The target is a bacterial YlbF family regulator.

Target sequence: MDIIKMAREMGKEIQKSEIYANLNAAKKNNDEDEQLQDLIGQFNLKRIAINNQINDNQKHDEDEMRKLDSELKEIYNKILTNENMAAYNDAKNAMDDLMNQVSTILMHSVNGADPETCPSKQESGCSGSCSSCSGCH

Starting nanobody, numbered sequentially along the chain: QVQLQESGGGLVQSGGSLRLSCAASRNSPPLVSMGWYRQAPGNQRELVASILINDSTKYVDSVKGRFTISRDIAENTVYLQMNSLNPEDTAVYYCKGTDGIFYDGKSYWGKGTQVTVSS

The two are predicted to dock like this:
């Protein structure tokens, strides 16, 4: 029985895939984008500022909290519209989709479905009997 | 280390409503993503709803129009309003939070709260 060996071979094939290469290239582009990294830094500093307001045992200043929340959302949206971040999100979604398809086939197989014909796309709601779903997230 | 604490579960009649709450540790900065997953006996844990820090939301199709996710940044808390409940919604509901914007974020899970919908 070579189930674990097959899993290791699958890992090797994943690392040869264009999906894997695209994800790694997108990560590199994000890391080298100085404007994006500055925005991420600003975002994290704003999160800390909000946390400081929450943890102040004095009453919260509702106006200051709304201002900080609005600024946080504005920075977050700038990050999401950055071209390198958008490309990263697309590459990440492609990798997640691949991994979800693999997991779905395995889940149906454990539940007794034919691995050759079972769905590979994740369906809304988990309705089958599946005792081996510990890797679902 | 972020800790998540769920509350608001219980027993409700079909057609009824429940409101779940999930509070993140007071020392935690606001999480980038928070959401609810559910697991019925014998099933995989499935996404129910999620909310990003910019209030963007996602729902599984079976709950659209019935469930609403929201957050309160001042209370570091996410809520799930569940209306028009039916027995198929019976499950343990888990809160999940993610720290970080992309690949380097950590995920945290709550211990779960039971929701039971009687027919």
């Amino acid at each position: 029985m070579d189930i674990i060996k097959m899993a290791r071979e699958m890992g090797k094939e994943i690392q040869k895939s264009e999906i894997y290469a695209n994800l790694n290239a997108a990560k590199k582009n994000n890391d080298e984008d100085e404007q994006l990294q500055d925005l991420i830094g600003q975002f994290n500093l704003k999160r800390i500022a909000i946390n400081n307001q929450i943890n102040d045992n004095q009453k919260h200043d509702e106006d200051e909290m709304r201002k900080l929340d609005s600024e946080l959302k504005e920075i977050y949206n700038k990050i999401l519209t950055n071209e390198n971040m958008a490309a990263y999100n697309d590459a990440k979604n492609a990798m997640d989709d691949l991994m979800n398809q693999v997991s779905t086939i395995l889940m149906h197989s454990v539940n007794g479905a034919d691995p050759e014909t079972c769905p590979s796309k994740q369906e809304s709601g988990c309705s089958g009997s599946c005792s081996s779903c510990s890797g679902c997230h | 280390q972020v800790q998540l604490q769920e509350s608001g579960g219980g027993l409700v009649q079909s057609g009824g409503s429940l409101r779940l709450s999930c509070a993140a540790s007071r020392n935690s900065p606001p999480l980038v993503s928070m959401g609810w997953y559910r697991q019925a006996p014998g099933n995989q844990r499935e996404l129910v709803a999620s909310i990003l820090i910019n209030d963007s939301t996602k729902y599984v199709d079976s709950v659209k129009g019935r469930f609403t996710i929201s957050r309160d940044i001042a209370e570091n808390t996410v809520y799930l309003q569940m209306n028009s409940l039916n027995p198929e919604d019976t499950a343990v509901y888990y809160c999940k939070g993610t720290d970080g914007i992309f690949y380097d974020g950590k995920s945290y899970w709550g211990k779960g709260t039971q929701v039971t919908v009687s027919s």

All structures and outcomes described here come from computational prediction, and real binding may differ.

## Trial 1: Positions 30, 32, 54 and 103

Together, P30D, V32I, N54K and Y103S are predicted to be severely damaging. The variant has no reliable placement on the target. Originally, binder Pro30 lies against target Arg47 and Ile50, Val32 and Asn54 meet target Tyr76, and Tyr103 hydrogen-bonds to target Asp31. With all of these changed, no single swap can be blamed.

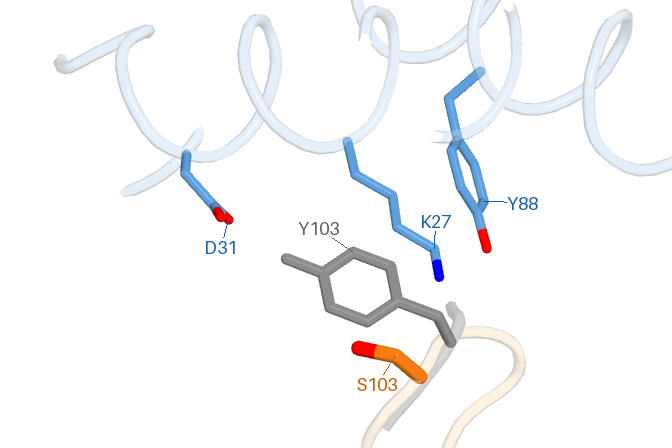
Y103S, overlaid on the earlier pose near target Lys27, Asp31 and Tyr88, with the old side chain gray, the new orange and target residues blue. Here and below, any dashes link polar atoms that lie close in one sampled model; only those that persist from model to model count as bonds in the text.

## Trial 2: Positions 26, 28, 53 and 102

R26Y, S28N, I53V and F102I are predicted to be tolerated. The first two only graze the target. In CDR2, valine keeps isoleucine's contacts with target Phe43, Leu72 and Tyr76, while binder Ile102 trades target Tyr88 for Asn30. Both swaps preserve hydrophobic character, which may explain the unchanged result.

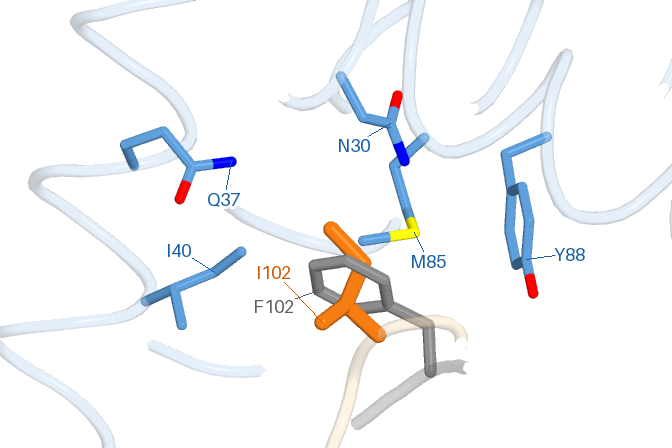
F102I beside target Asn30, Ile40, Met85 and Tyr88.

## Trial 3: Positions 28 and 101

The pair S28G and I101R is predicted to be damaging. No dependable pose emerges. Binder Ser28 is peripheral, whereas Ile101 rests against target Phe43 and Ile79. A charge on that nonpolar surface is a plausible cause, although glycine could also loosen CDR1.

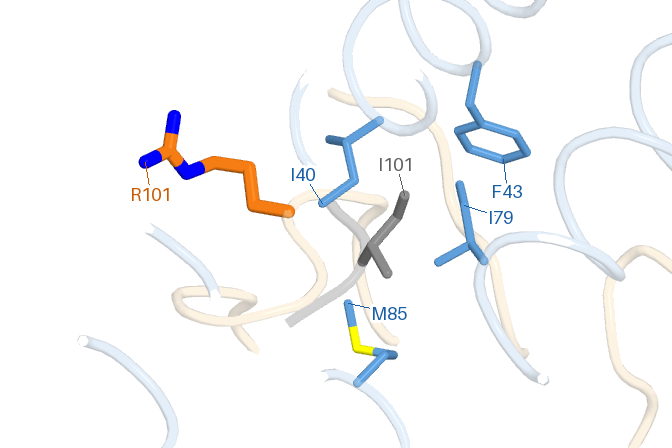
I101R near target Ile40, Phe43, Ile79 and Met85.

## Trial 4: Positions 53 and 99

For I53Y with D99E, the predicted effect is neutral. Tyrosine retains isoleucine's partners, reaches target Lys73 and hydrogen-bonds to target Asp69. Meanwhile the pose shifts, and binder residue 99 exchanges its salt bridge to target Arg47 for a backbone hydrogen bond. Gains and losses may cancel.

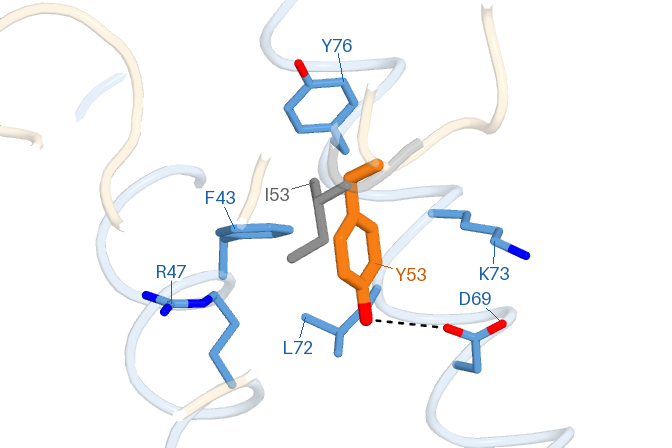
I53Y among target Phe43, Asp69, Leu72, Lys73 and Tyr76.

## Trial 5: Positions 28 and 101

S28K and I101P together are predicted to be tolerated. Binder Lys28 remains peripheral. Proline gives up isoleucine's contacts, but neighboring Phe102 takes over target Phe43, suggesting that CDR3 can cover this surface in more than one way.

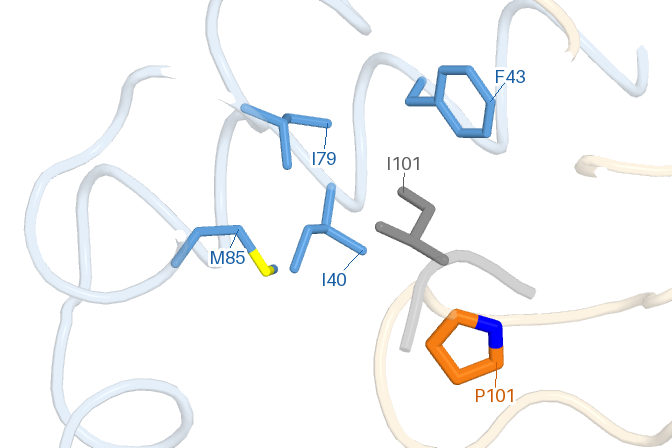
I101P near target Phe43 and Ile79.

## Trial 6: Positions 27, 30, 53 and 103

Severe damage is predicted for N27L, P30D, I53F and Y103W. The binder cannot be placed with confidence. Aspartate again replaces the proline beside target Arg47 and Ile50, as in trial 1, so it is a suspect, though never tested alone. Tryptophan also removes the hydroxyl that binder Tyr103 offers target Asp31.

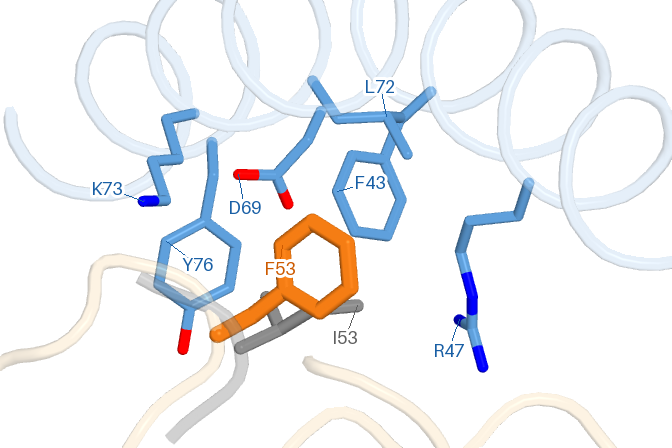
I53F near target Phe43, Leu72 and Tyr76.

## Trial 7: Positions 26, 27, 102 and 103

The combination R26Y, N27G, F102W and Y103Q is predicted to be tolerated. Binder residue 26 loses only marginal contacts, and Gly27 keeps the hydrogen bond to target Asn51, which needs only the backbone. In a shifted pose, Gln103 largely withdraws, but Trp102 spans target Lys27 and Tyr88, perhaps compensating.

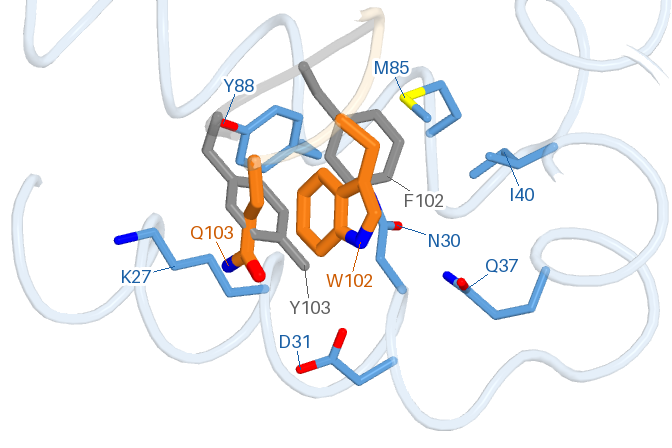
F102W and Y103Q near target Lys27, Asp31, Ile40 and Tyr88.

## Trial 8: Positions 28 and 29

S28T with P29L is predicted to be advantageous, and this variant becomes the current lead. Where binder Pro29 meets only target Arg47, leucine also reaches Ile48 and Asn51. Threonine stays marginal, so the longer hydrophobic side chain is the likelier contributor. The pose also adjusts, moving binder Asn27's hydrogen bond from target Asn51 to Asn55.

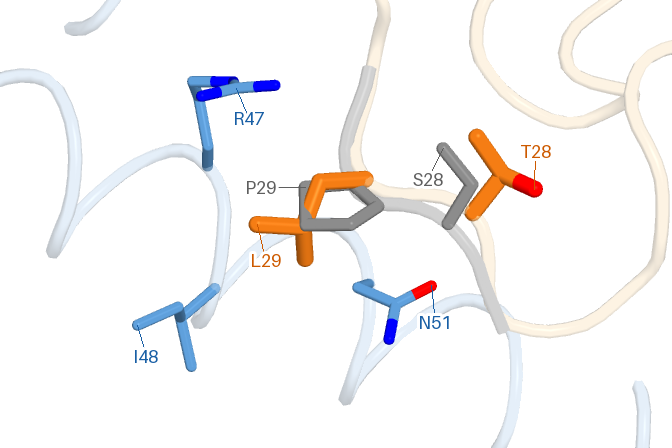
P29L and S28T beside target Arg47, Ile48 and Asn51.

## Trial 9: Positions 30 and 53

Against the current lead, P30I and I53V are predicted to make little difference. Binder Ile30 preserves the backbone hydrogen bond to target Arg47 and the contact with Ile50, and Val53 again keeps its partners. Compact nonpolar side chains appear to suit both sites.

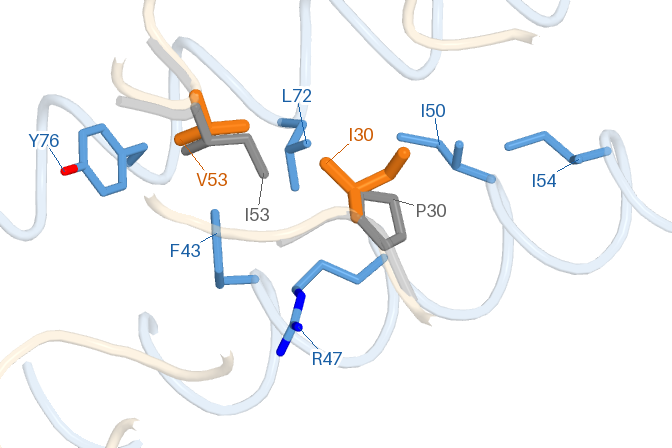
P30I and I53V near target Phe43, Arg47, Ile50, Leu72 and Tyr76.

## Trial 10: Positions 53 and 102

I53L and F102L are predicted to be damaging as a pair. Binder Leu53 meets the same residues as isoleucine, and Leu102 adds target Ile40 to Met85. The pose moves, but the contacts do not explain the decline.

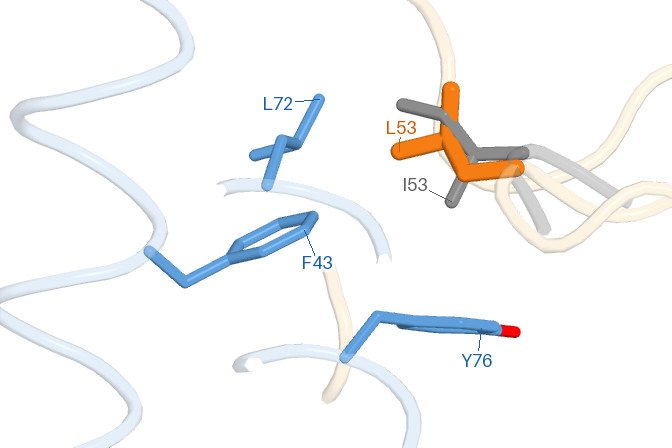
I53L against target Phe43, Leu72 and Tyr76.

## Trial 11: Positions 55 and 103

The swaps D55Y and Y103T are predicted to be tolerated. Binder Tyr55 lies along target Lys73 in place of a salt bridge. As the pose shifts, Thr103 meets target Lys92 instead of Lys27, Asp31 and Tyr88. Neither original side chain seems essential.

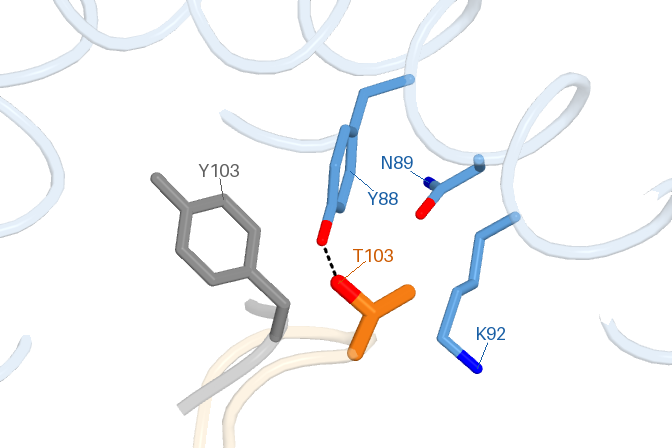
Y103T near target Tyr88 and Lys92, with the old binder overlaid on the new pose.

## Trial 12: Positions 34 and 103

The prediction for M34R with Y103P is advantageous, and both enter the current lead. Binder residue 34 makes no lasting target contact before or after. Proline loses the hydrogen bond to target Asp31 but sits against Tyr88 and Lys92, and binder Asp104 gains a hydrogen bond to target Tyr88 in the altered pose. Proline may steady CDR3, though an indirect effect of Arg34 remains possible.

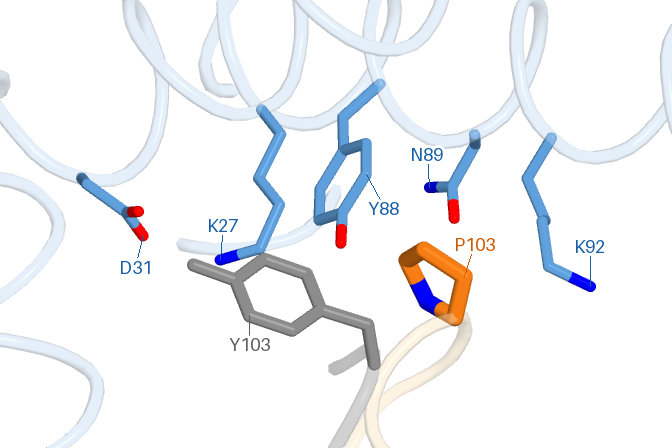
Y103P near target Lys27, Asp31, Tyr88 and Lys92.

## Trial 13: Positions 28, 55, 100 and 104

Little net change is predicted from T28V, D55G, G100S and D104N. Binder residues 28 and 100 remain marginal, Gly55 loses the salt bridge to target Lys73, and Asn104 releases target Tyr88. New contacts in a shifted pose, including binder Phe102 with target Ile40, may offset these losses.

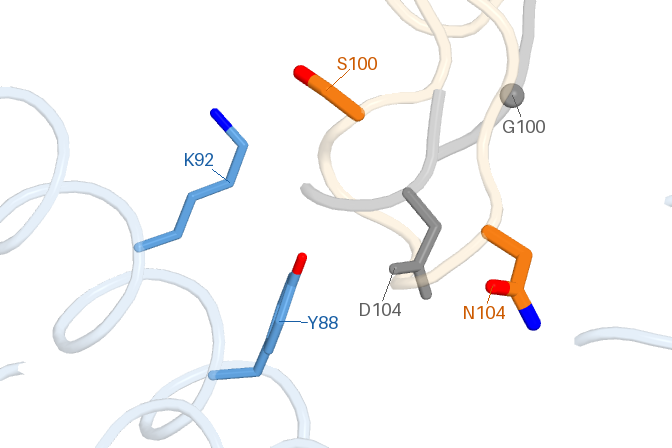
G100S and D104N near target Tyr88 and Lys92.

## Trial 14: Positions 27 and 100

N27Y and G100M are jointly predicted to be damaging. Binder Tyr27 touches target Asn55 without asparagine's hydrogen bond, and Met100 finds no stable partner. That bond also disappears in trial 13 without net harm, so the added bulk may matter more.

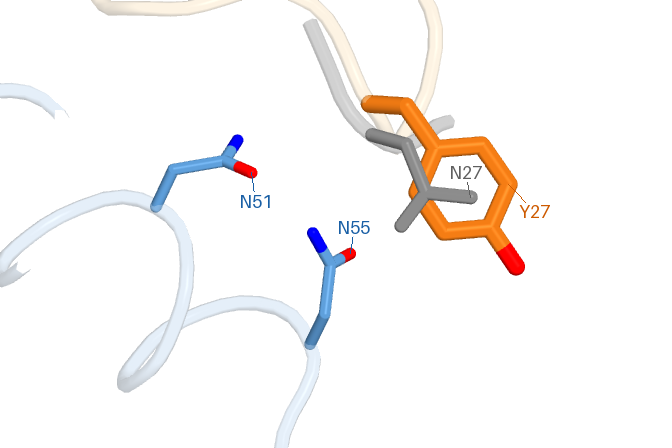
N27Y beside target Asn51 and Asn55.

## Trial 15: Positions 30, 52, 53 and 99

Taken together, P30R, L52R, I53D and D99W are predicted to be severely damaging. In a displaced pose, binder Arg30 leaves target Ile50 for a salt bridge with Asp69, and Arg52 leans on target Tyr76. Binder Asp53 loses target Phe43, and Trp99 cannot form the salt bridge to target Arg47. Charge at the formerly nonpolar positions 30 and 53 plausibly outweighs the new contacts.

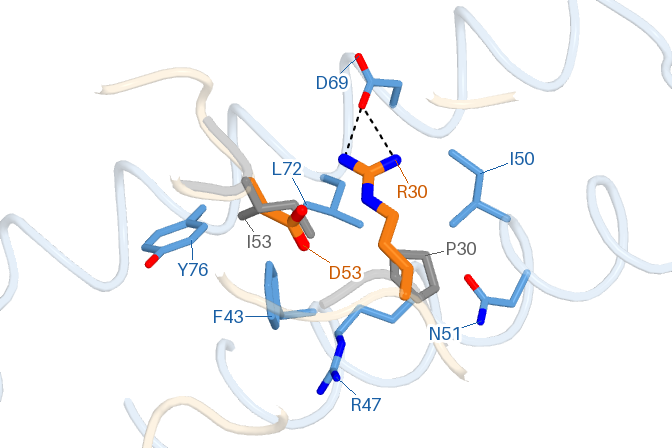
P30R and I53D near target Phe43, Ile50, Asp69, Leu72 and Tyr76.

## Trial 16: Positions 57, 102, 104 and 106

T57I, F102G, D104S and K106E are predicted to be advantageous, and all pass into the current lead. Binder residues 57 and 106 stay clear of the target. Gly102 gives up target Asn89, Lys92 and Asn93, and Ser104 releases target Tyr88. The gains appear in the framework, where binder Gly42 hydrogen-bonds to target Asn111 and Gln44 engages target Thr104 and Gln122. A slimmer CDR3 may allow this, but no swap is isolated.

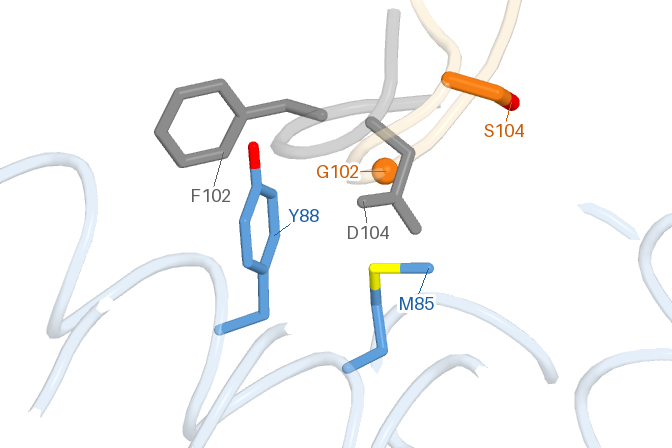
F102G and D104S near target Met85 and Tyr88, with the old binder overlaid on the new pose.

## Trial 17: Positions 30 and 32

The pair P30I and V32T is predicted to be tolerated. Binder Ile30 keeps its backbone bond to target Arg47 while trading Ile50 for Leu72. The more polar Thr32 holds target Phe43 but loses Tyr76, with no evident net cost.

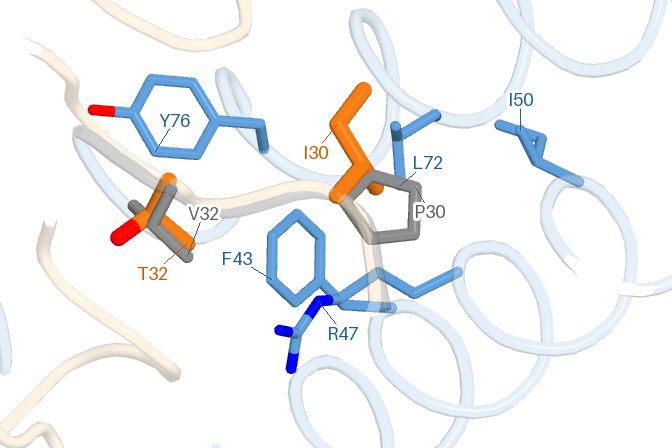
P30I and V32T near target Phe43, Arg47, Ile50, Leu72 and Tyr76.

## What the predictions favor

The best design comes from trial 16 and is predicted to be far better than the start, with a confidently modelled interface. It carries S28T, P29L, M34R, T57I, F102G, Y103P, D104S and K106E.

Final sequence: QVQLQESGGGLVQSGGSLRLSCAASRNTLPLVSRGWYRQAPGNQRELVASILINDSIKYVDSVKGRFTISRDIAENTVYLQMNSLNPEDTAVYYCKGTDGIGPSGESYWGKGTQVTVSS

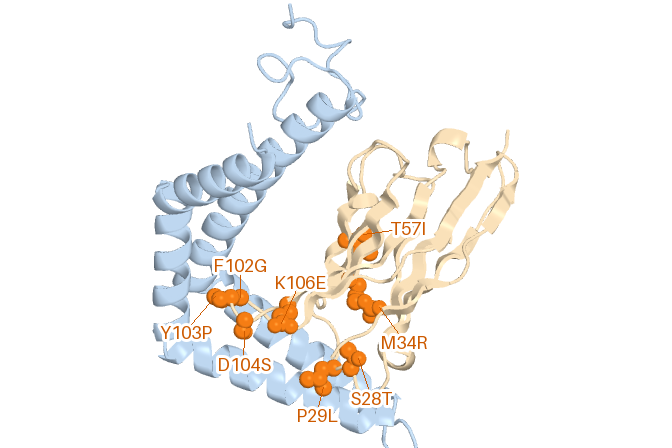
The final complex, with the target pale blue, the binder pale orange and side chains that differ from the start as orange spheres.

The predictions favor nonpolar cover for target Phe43, Leu72, Tyr76 and Ile79, supplied by binder Val32, Ile53 and Ile101. Position 53 also accepts valine or tyrosine. Along the target helix bearing Arg47, Ile48 and Ile50, they favor leucine at binder position 29 and proline or isoleucine at 30.

Polar contacts surround this core: binder Asn27, Asn54, Asp55 and Asp99 pair with target Asn55, Asn77, Lys73 and Arg47, respectively, although both salt bridges appear replaceable. Near target Tyr88, the compact binder Gly102 and Pro103 serve without aromatic rings, and framework Gly42 and Gln44 add hydrogen bonds.

The main thing to avoid is charge at binder positions 30, 53 and 101. Leucine at both 53 and 102, or bulk at both 27 and 100, is also disfavored. Each of these warnings rests on combined swaps, so none is established for a single residue.